The target is a STAS/SEC14 domain-containing protein from Archangiaceae.

Target sequence: MSQPHEWSFGTHRAWFEPPDVLWMEIHGETSLEDAITILEVYREVGSQQRFFLVTDLTDATTVDLKARDHVSWNFHADWFHSATYIGAGLMQRAVATSMSFFHSLTGQQTRPQHFVPTENDARALIAEERSLLDKYSGSARATARPLHPDG

Starting minibinder sequence: MKALKKLLKKALKILAKKIKKEKDEEDKLLAKLTLIILVEQFIRAVKRDDDDRKDDEFLKELIDEGNDYMNSSDGDNDDVADFMDEILKFIDR

In silico complex, binder last:
Amino acid sequence: MSQPHEWSFGTHRAWFEPPDVLWMEIHGETSLEDAITILEVYREVGSQQRFFLVTDLTDATTVDLKARDHVSWNFHADWFHSATYIGAGLMQRAVATSMSFFHSLTGQQTRPQHFVPTENDARALIAEERSLLDKYSGSARATARPLHPDG
Amino acid sequence: MKALKKLLKKALKILAKKIKKEKDEEDKLLAKLTLIILVEQFIRAVKRDDDDRKDDEFLKELIDEGNDYMNSSDGDNDDVADFMDEILKFIDR
Repeated sequence: MSQPHEWSFGTHRAWFEPPDVLWMEIHGETSLEDAITILEVYREVGSQQRFFLVTDLTDATTVDLKARDHVSWNFHADWFHSATYIGAGLMQRAVATSMSFFHSLTGQQTRPQHFVPTENDARALIAEERSLLDKYSGSARATARPLHPDG
Repeated sequence: MKALKKLLKKALKILAKKIKKEKDEEDKLLAKLTLIILVEQFIRAVKRDDDDRKDDEFLKELIDEGNDYMNSSDGDNDDVADFMDEILKFIDR
């Protein structure tokens, strides 16, 4: 692969871990400029393959309101298998939960999201999810079963 | 527009009930924060669909009131009901 596998922007960095994991490491505040770059990274990787997103929020602080809005409106669920957050504080969990709930209520696609305390927990979870995806890929029979289509 | 308002009313009822029943202080705070952020997201969604609702000052006041509620450590169920009532009035306006 001759494509970039790592990005640095602001105080943050991202890297792609073959075969299918995108890592985001957030340090300090996430500005609107950071959010724009984050979405560009998502689109660059996601246009080629669906990936597991891991966002390490252990050293993260605040997220600009415009940054949250930009991510919310430009996010494409088809890029991801799932999103896992390491070390998310209460506010960061609330933001992620609200965005997912809003997308669900407005009929937009969502993907599973997880909150874990450590990188090892994130890796274990992805291994489990990857195993489930391999099982369904082998069957080719993953018919949609609406989990809980609440109105 | 009418469908979006109905969804917002349903979401507010669910979250208000969760806030009322939750006994763990951290989980209660999470539910309150989720409510404020969700309301903000819905208001912005309404604004994008209807340019005639560019009353930025009223929207700012509503968000500020929600943030004041969120910063109250002892907000009660009456405060939640009042906040929901104001949101519904803004949407119906």

All structures and binding outcomes here are computational predictions, and none has been measured.

## Variant 1: A11E, E26K, L38F, R44E

With these four edits to the starting design, our initial template, predicted affinity decreases. In the template, binder A11 lies against target L105, L38 against target F101 and F102, and E26 just grazes target L90, while R44 forms a salt bridge with target D69. The variant cannot be placed reliably, so there are no new contacts to read. Putting glutamates opposite a leucine and an aspartate looks unfavorable, but no single edit can be blamed.

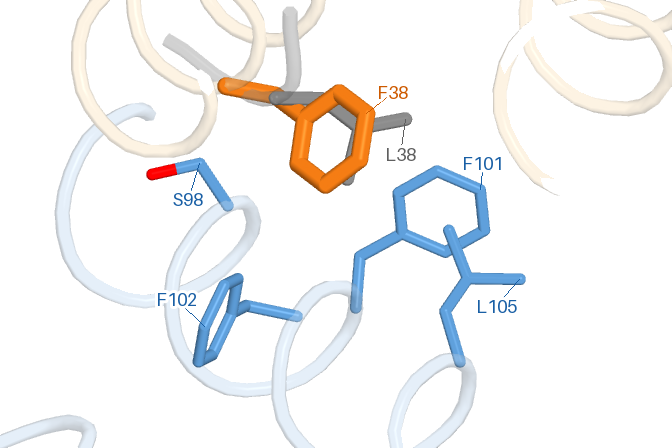
L38F beside target S98, F101, F102 and L105, with the old side chain gray, the new one orange and target residues blue. Here and below, any dashes link polar atoms that lie close in one sampled model; only those that persist from model to model count as bonds in the text.

## Variant 2: Y69L

Y69L leaves predicted affinity essentially unchanged. This position is on the binder's third helix, and neither tyrosine nor leucine keeps up any contact with the target, which probably explains the indifference. The template stays as it is.

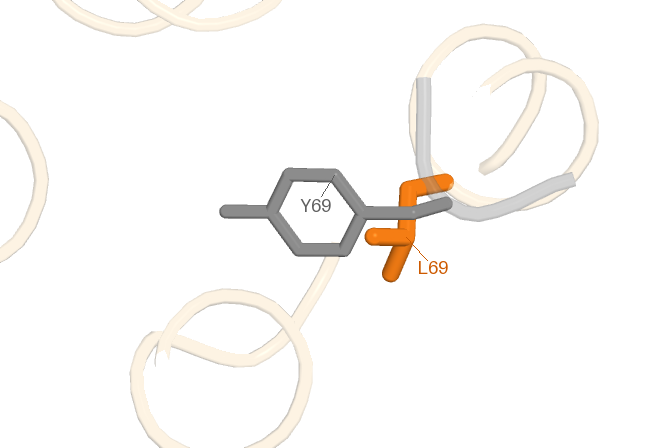
Y69L, with the old binder laid onto the new pose and no target residue near enough to draw.

## Variant 3: L7S, L29M, E40Y, A45H

This combination ranks level with the template and is not kept. On the binder's first helix, serine at 7 gives up leucine's contact with target L105. On the second, M29 still meets target L90 and H45 still meets target W73 and F102. Binder Y40 rests on target L65, which the glutamate only brushed, and binder I63 now reaches L65 too. Gains and losses may cancel, or each may simply be small.

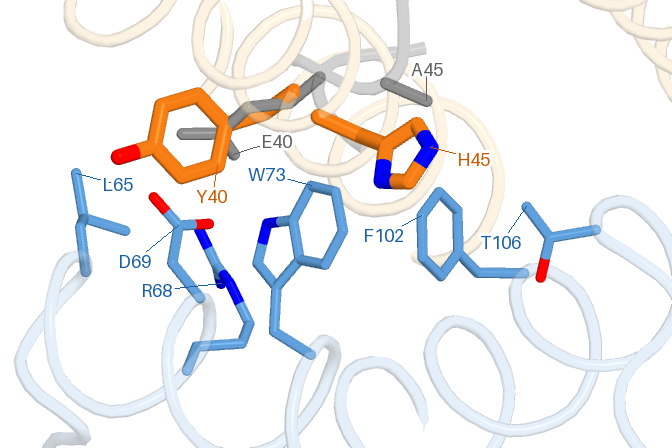
A45H and E40Y with target L65, R68, D69, W73, F102 and T106.

## Variant 4: A3Y, K18Q, T34S, F42L

The variant carrying these edits is expected to be a stronger binder, and it becomes the template. Binder T34 sat against target T97 and S98, with a backbone hydrogen bond to S98. The smaller serine instead hydrogen-bonds to the backbone of target A94 and touches A94, T97, S98 and F101. At binder position 42, phenylalanine covered target F102 and L105, whereas leucine turns to target W73. Binder Y3 and Q18 pick up only glancing contacts, with target T106 and F101 respectively.

The neighbors rearrange too: binder L35 takes up target F101 as binder L15 leaves it, and binder L38 extends to target L105. Two smaller side chains may let the second helix seat more comfortably, though the credit belongs to the set.

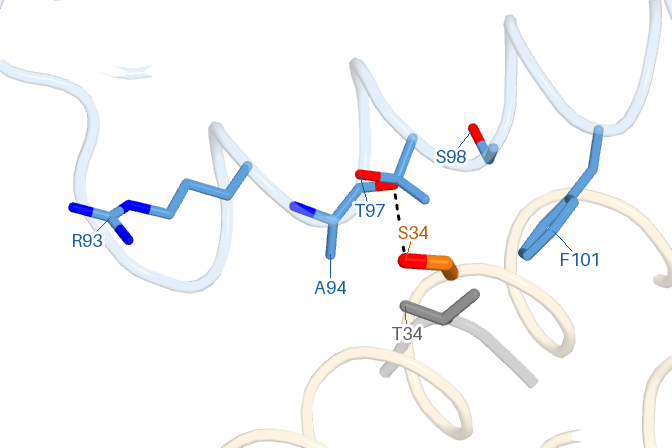
T34S among target R93, A94, T97, S98 and F101.

## Variant 5: I43L

Predicted affinity increases with I43L, which is carried forward. Binder position 43 is on the second helix but has no lasting target contact with either residue, so the interface does not explain the gain. Leucine favors helices more than the beta-branched isoleucine does, and it might steady the helix that presents the binding face.

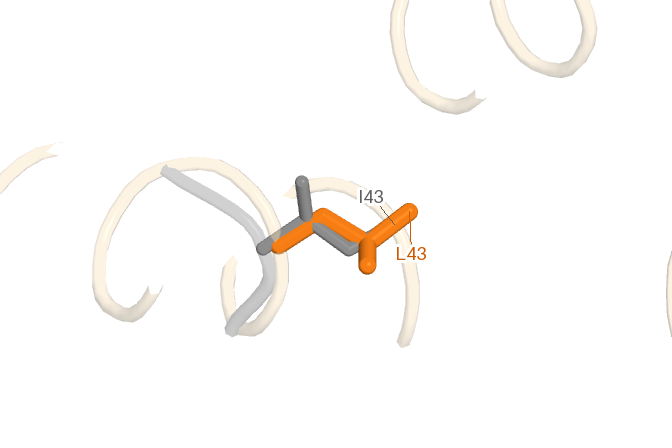
I43L, with no target residue close enough to be shown.

## Variant 6: A11T

A11T ranks far lower than the template. Alanine and threonine at this first-helix position both just skim target L105, but in the variant binder I14 and L38 lose their contacts with that leucine. I suspect the branched, polar threonine is awkward in a tight spot and disturbs how the binder's helices close around L105.

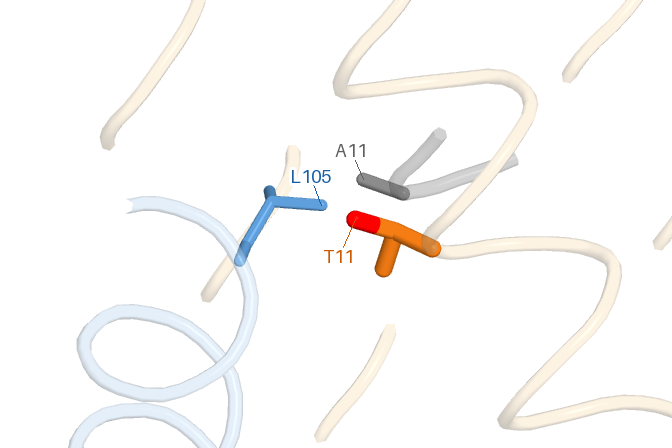
A11T next to target L105.

## Variant 7: L4M

Changing L4 to methionine gives what is expected to be a weaker binder. Both side chains, near the start of the binder's first helix, lie against target W73, and binder Q41 even adds a contact with target F102. The contacts therefore offer no clear reason, although flexible methionine may pay more than leucine to settle on the indole ring.

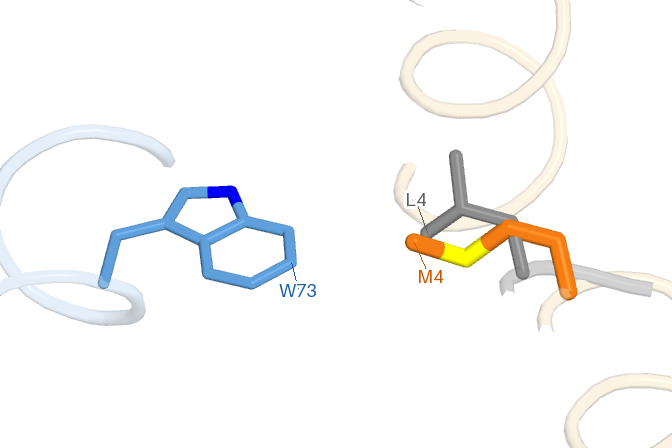
L4M against target W73.

## Variant 8: L33V

With L33V, predicted affinity decreases sharply. From the second helix, binder L33 spans target L90 and M91. Valine keeps M91 and touches A94 but no longer reaches L90, and a new contact between binder Q41 and target F102 does not compensate. This hydrophobic patch seems to need leucine's extra length, and valine is also the poorer helix former.

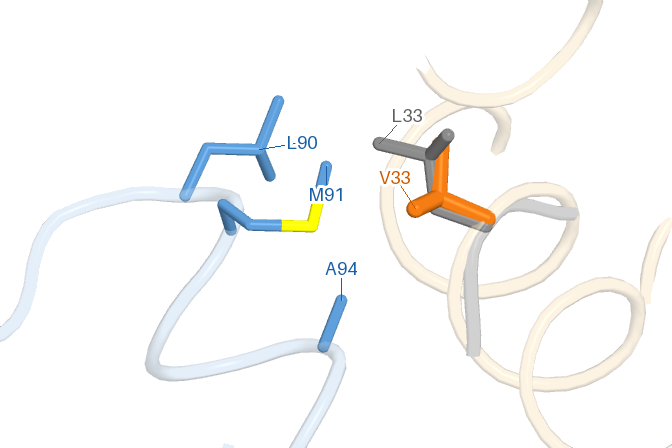
L33V with target L90, M91 and A94.

## Variant 9: Q41W

Q41W is expected to be a much weaker binder. In the template, binder Q41 hydrogen-bonds to target S72 from the second helix. With tryptophan there, the prediction finds no convincing arrangement of the complex. The likeliest reading is that the indole is too bulky for the space beside target S72 and W73.

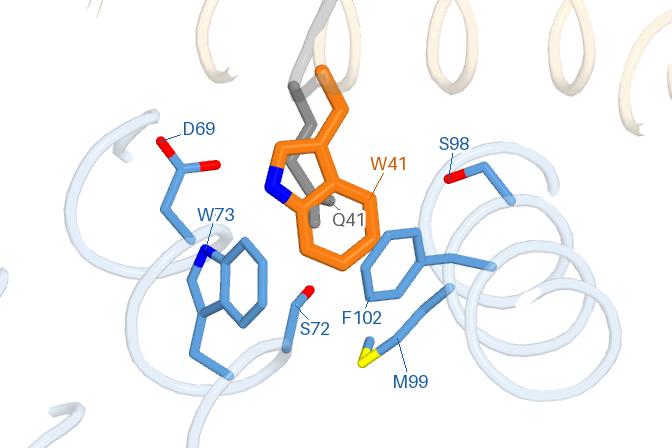
Q41W amid target D69, S72, W73, S98, M99 and F102.

## Variant 10: Q18K, R44M

This pair ranks much lower. Binder position 18 touches target F101 as either glutamine or lysine. At 44, methionine preserves arginine's contact with target L65 but cannot form its salt bridge to target D69, which pairs with binder R48 instead. Binder I14 comes off target F101 and L105, and binder S34 stops packing against target A94, while binder L15 and L33 gain F101 and A94 respectively. Losing the R44 bridge is a plausible cost, but it cannot be separated from the effect of Q18K.

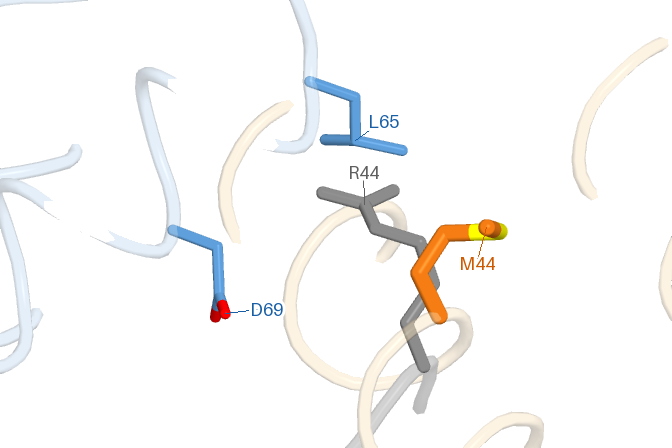
R44M facing target L65 and D69.

## Variant 11: L4F, K10R, L38F, L42K

Predicted affinity falls steeply when these edits are combined, and no dependable pose emerges. In the template, binder L4 and L42 both contact target W73, K10 lies along target L105 and hydrogen-bonds to its backbone, and L38 nestles among target F101, F102 and L105. Lysine at 42 would bring a charge to a nonpolar contact, and phenylalanine at 38 could overfill its space. Both variants containing L38F lack a reliable pose, which is suggestive, but each carries other edits.

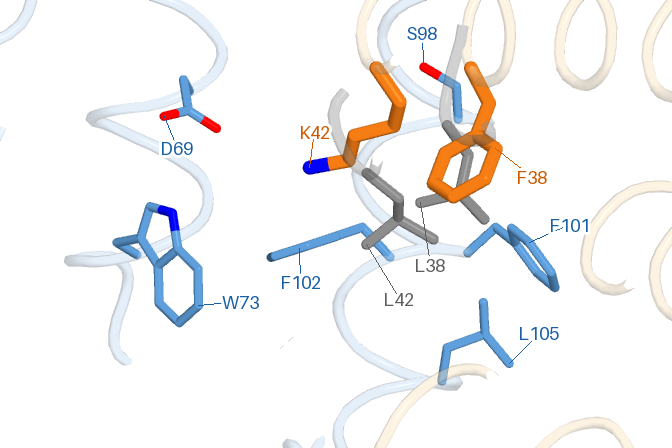
L38F and L42K with target D69, W73, S98, F101, F102 and L105.

## Variant 12: L30K

L30K ranks lower than the template. Early in the binder's second helix, lysine touches the same target residues as leucine: L90, R93 and A94. The difference is presumably chemical, since lysine offers a slimmer nonpolar surface and brings a positive charge near target R93.

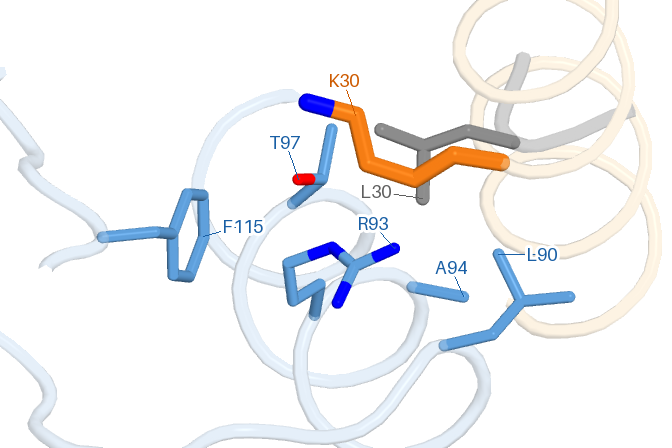
L30K near target L90, R93, A94, T97 and F115.

## Variant 13: L7I, L33V

Together, L7I and L33V make a much weaker predicted binder. Binder I7 keeps leucine's contact with target L105, while V33 again trades target L90 for A94. Binder I14 loses target F101, and binder L38 loses target L105. Target R68 gains a contact with binder I37 and a salt bridge with binder E40, without rescuing the variant. L33V was very costly alone, so we learn little about L7I.

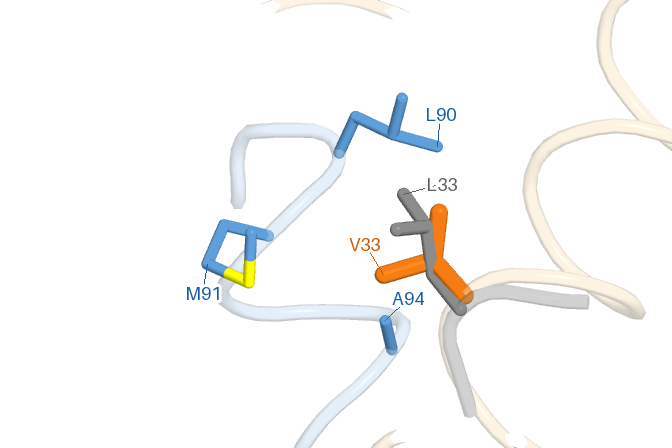
L33V alongside target L90, M91 and A94.

## Variant 14: I14L, Q41V

This variant ranks higher and becomes the template. At binder position 41, the hydrogen bond to target S72 gives way to valine packing against S72 and W73. Binder L14 holds target F101 but lacks isoleucine's contact with L105. Binder A45 also settles on target W73 and binder R48 bridges to target D69, while binder L30 lets go of target L90. A compact nonpolar residue at 41 may let the helix approach W73 closely, consistent with tryptophan being too large there, though I14L could contribute as well.

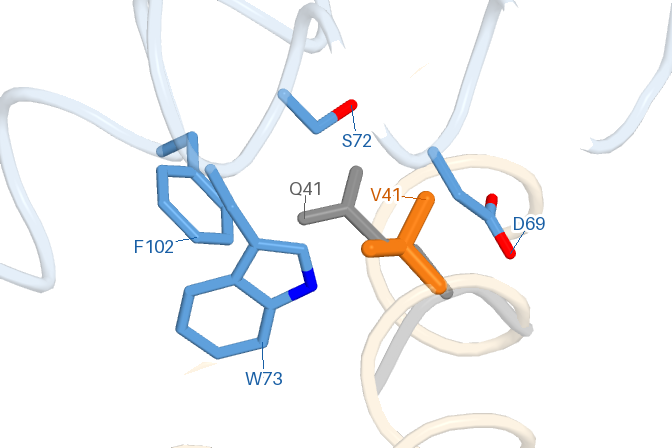
Q41V with target D69, S72, W73 and F102.

## Variant 15: L15A, I37T

Predicted affinity decreases greatly with L15A and I37T. Binder I37 covers target A94, V95 and S98; threonine loses A94 and puts a hydroxyl on a largely nonpolar surface. Binder L30 regains target L90. Position 15, on the binder's first helix, has no persistent target contact before or after. The visible loss is at 37, but this pair cannot tell us which edit matters.

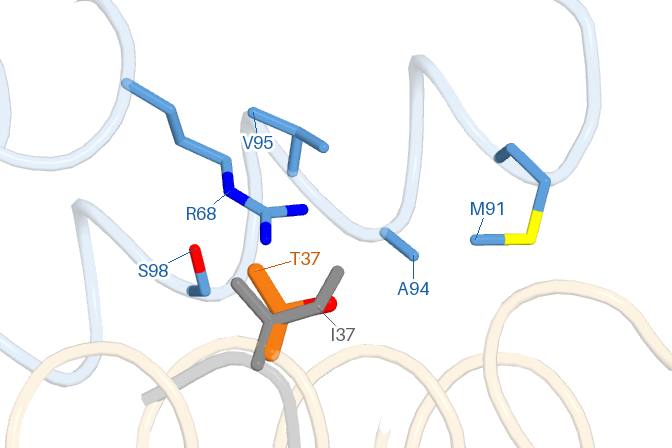
I37T with target R68, M91, A94, V95 and S98.

## Variant 16: L15A

L15A alone ranks far lower, so the previous drop need not come from I37T. Although neither side chain holds the target, binder L38 loses target F101 and binder R48 loses its salt bridge with target D69, while binder V41 picks up D69. I infer that L15 supports the binder's own helical packing, and that trimming it shifts the residues that do meet the target.

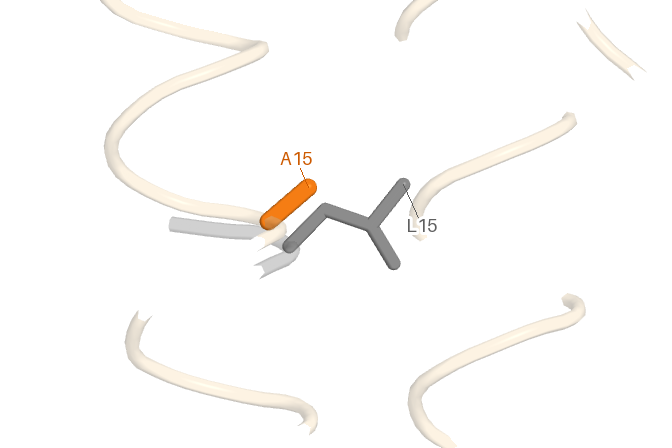
L15A, with no target residue within drawing range.

## Variant 17: L29A, L35V, V41G, L43G

These edits yield a far weaker predicted binder, with no trustworthy pose. All shorten side chains on the binder's second helix, where L29 contacts target L90, L35 contacts target F101, V41 contacts target S72 and W73, and L43 stays clear of the target. Less nonpolar surface and two helix-weakening glycines probably both hurt, in unknown proportions.

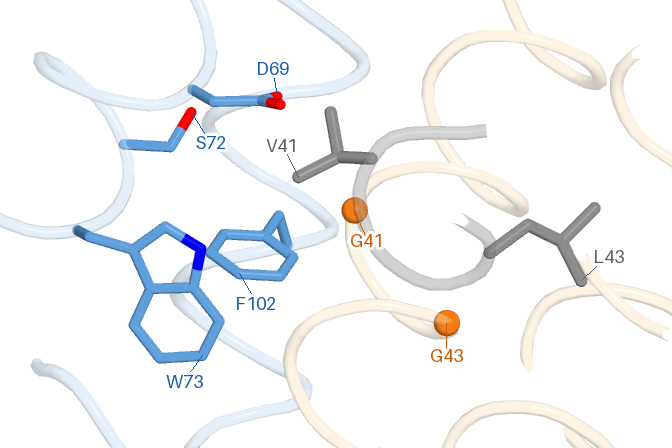
V41G and L43G with target D69, S72, W73 and F102.

## What the predictions favor

The best design is variant 14, which carries A3Y, I14L, K18Q, T34S, Q41V, F42L and I43L. It ranks far higher than the starting design, and its interface is predicted with confidence.

Final sequence: MKYLKKLLKKALKLLAKQIKKEKDEEDKLLAKLSLIILVEVLLRAVKRDDDDRKDDEFLKELIDEGNDYMNSSDGDNDDVADFMDEILKFIDR

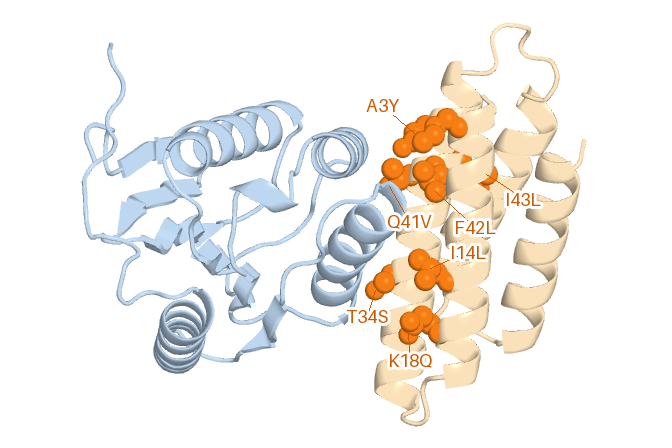
The whole final complex, with the target pale blue, the binder pale orange and side chains that differ from the start as orange spheres.

The predictions favor a mostly aliphatic second helix laid along the target's helical surface. At one end, binder L29, L30 and L33 cover target L90, M91, R93 and A94, with leucine preferred to lysine at 30 and strongly preferred to valine at 33. In the middle, a small polar S34 bonds to the backbone of target A94, I37 covers target A94, V95 and S98, and L35 and L38 engage target F101, with L38 also reaching F102 and L105. The binder's first helix adds L7 and K10 on target L105, and L14 and Q18 on target F101.

At the other end, target W73 is met by modest nonpolar side chains, binder L4, V41, L42 and A45, and target D69 pairs with positive binder R44 and R48, even though R44 lies near target R68. The preferences at 34, 41, 42 and 44 rest on combined edits and are less certain.

The predictions argue against great bulk at binder position 41, threonine at 11 and methionine at 4, and more tentatively against phenylalanine at 38, charge at 42 or glycines in the second helix. They also favor leucine at 15 and 43, which make no steady target contact but probably hold the binding face in shape.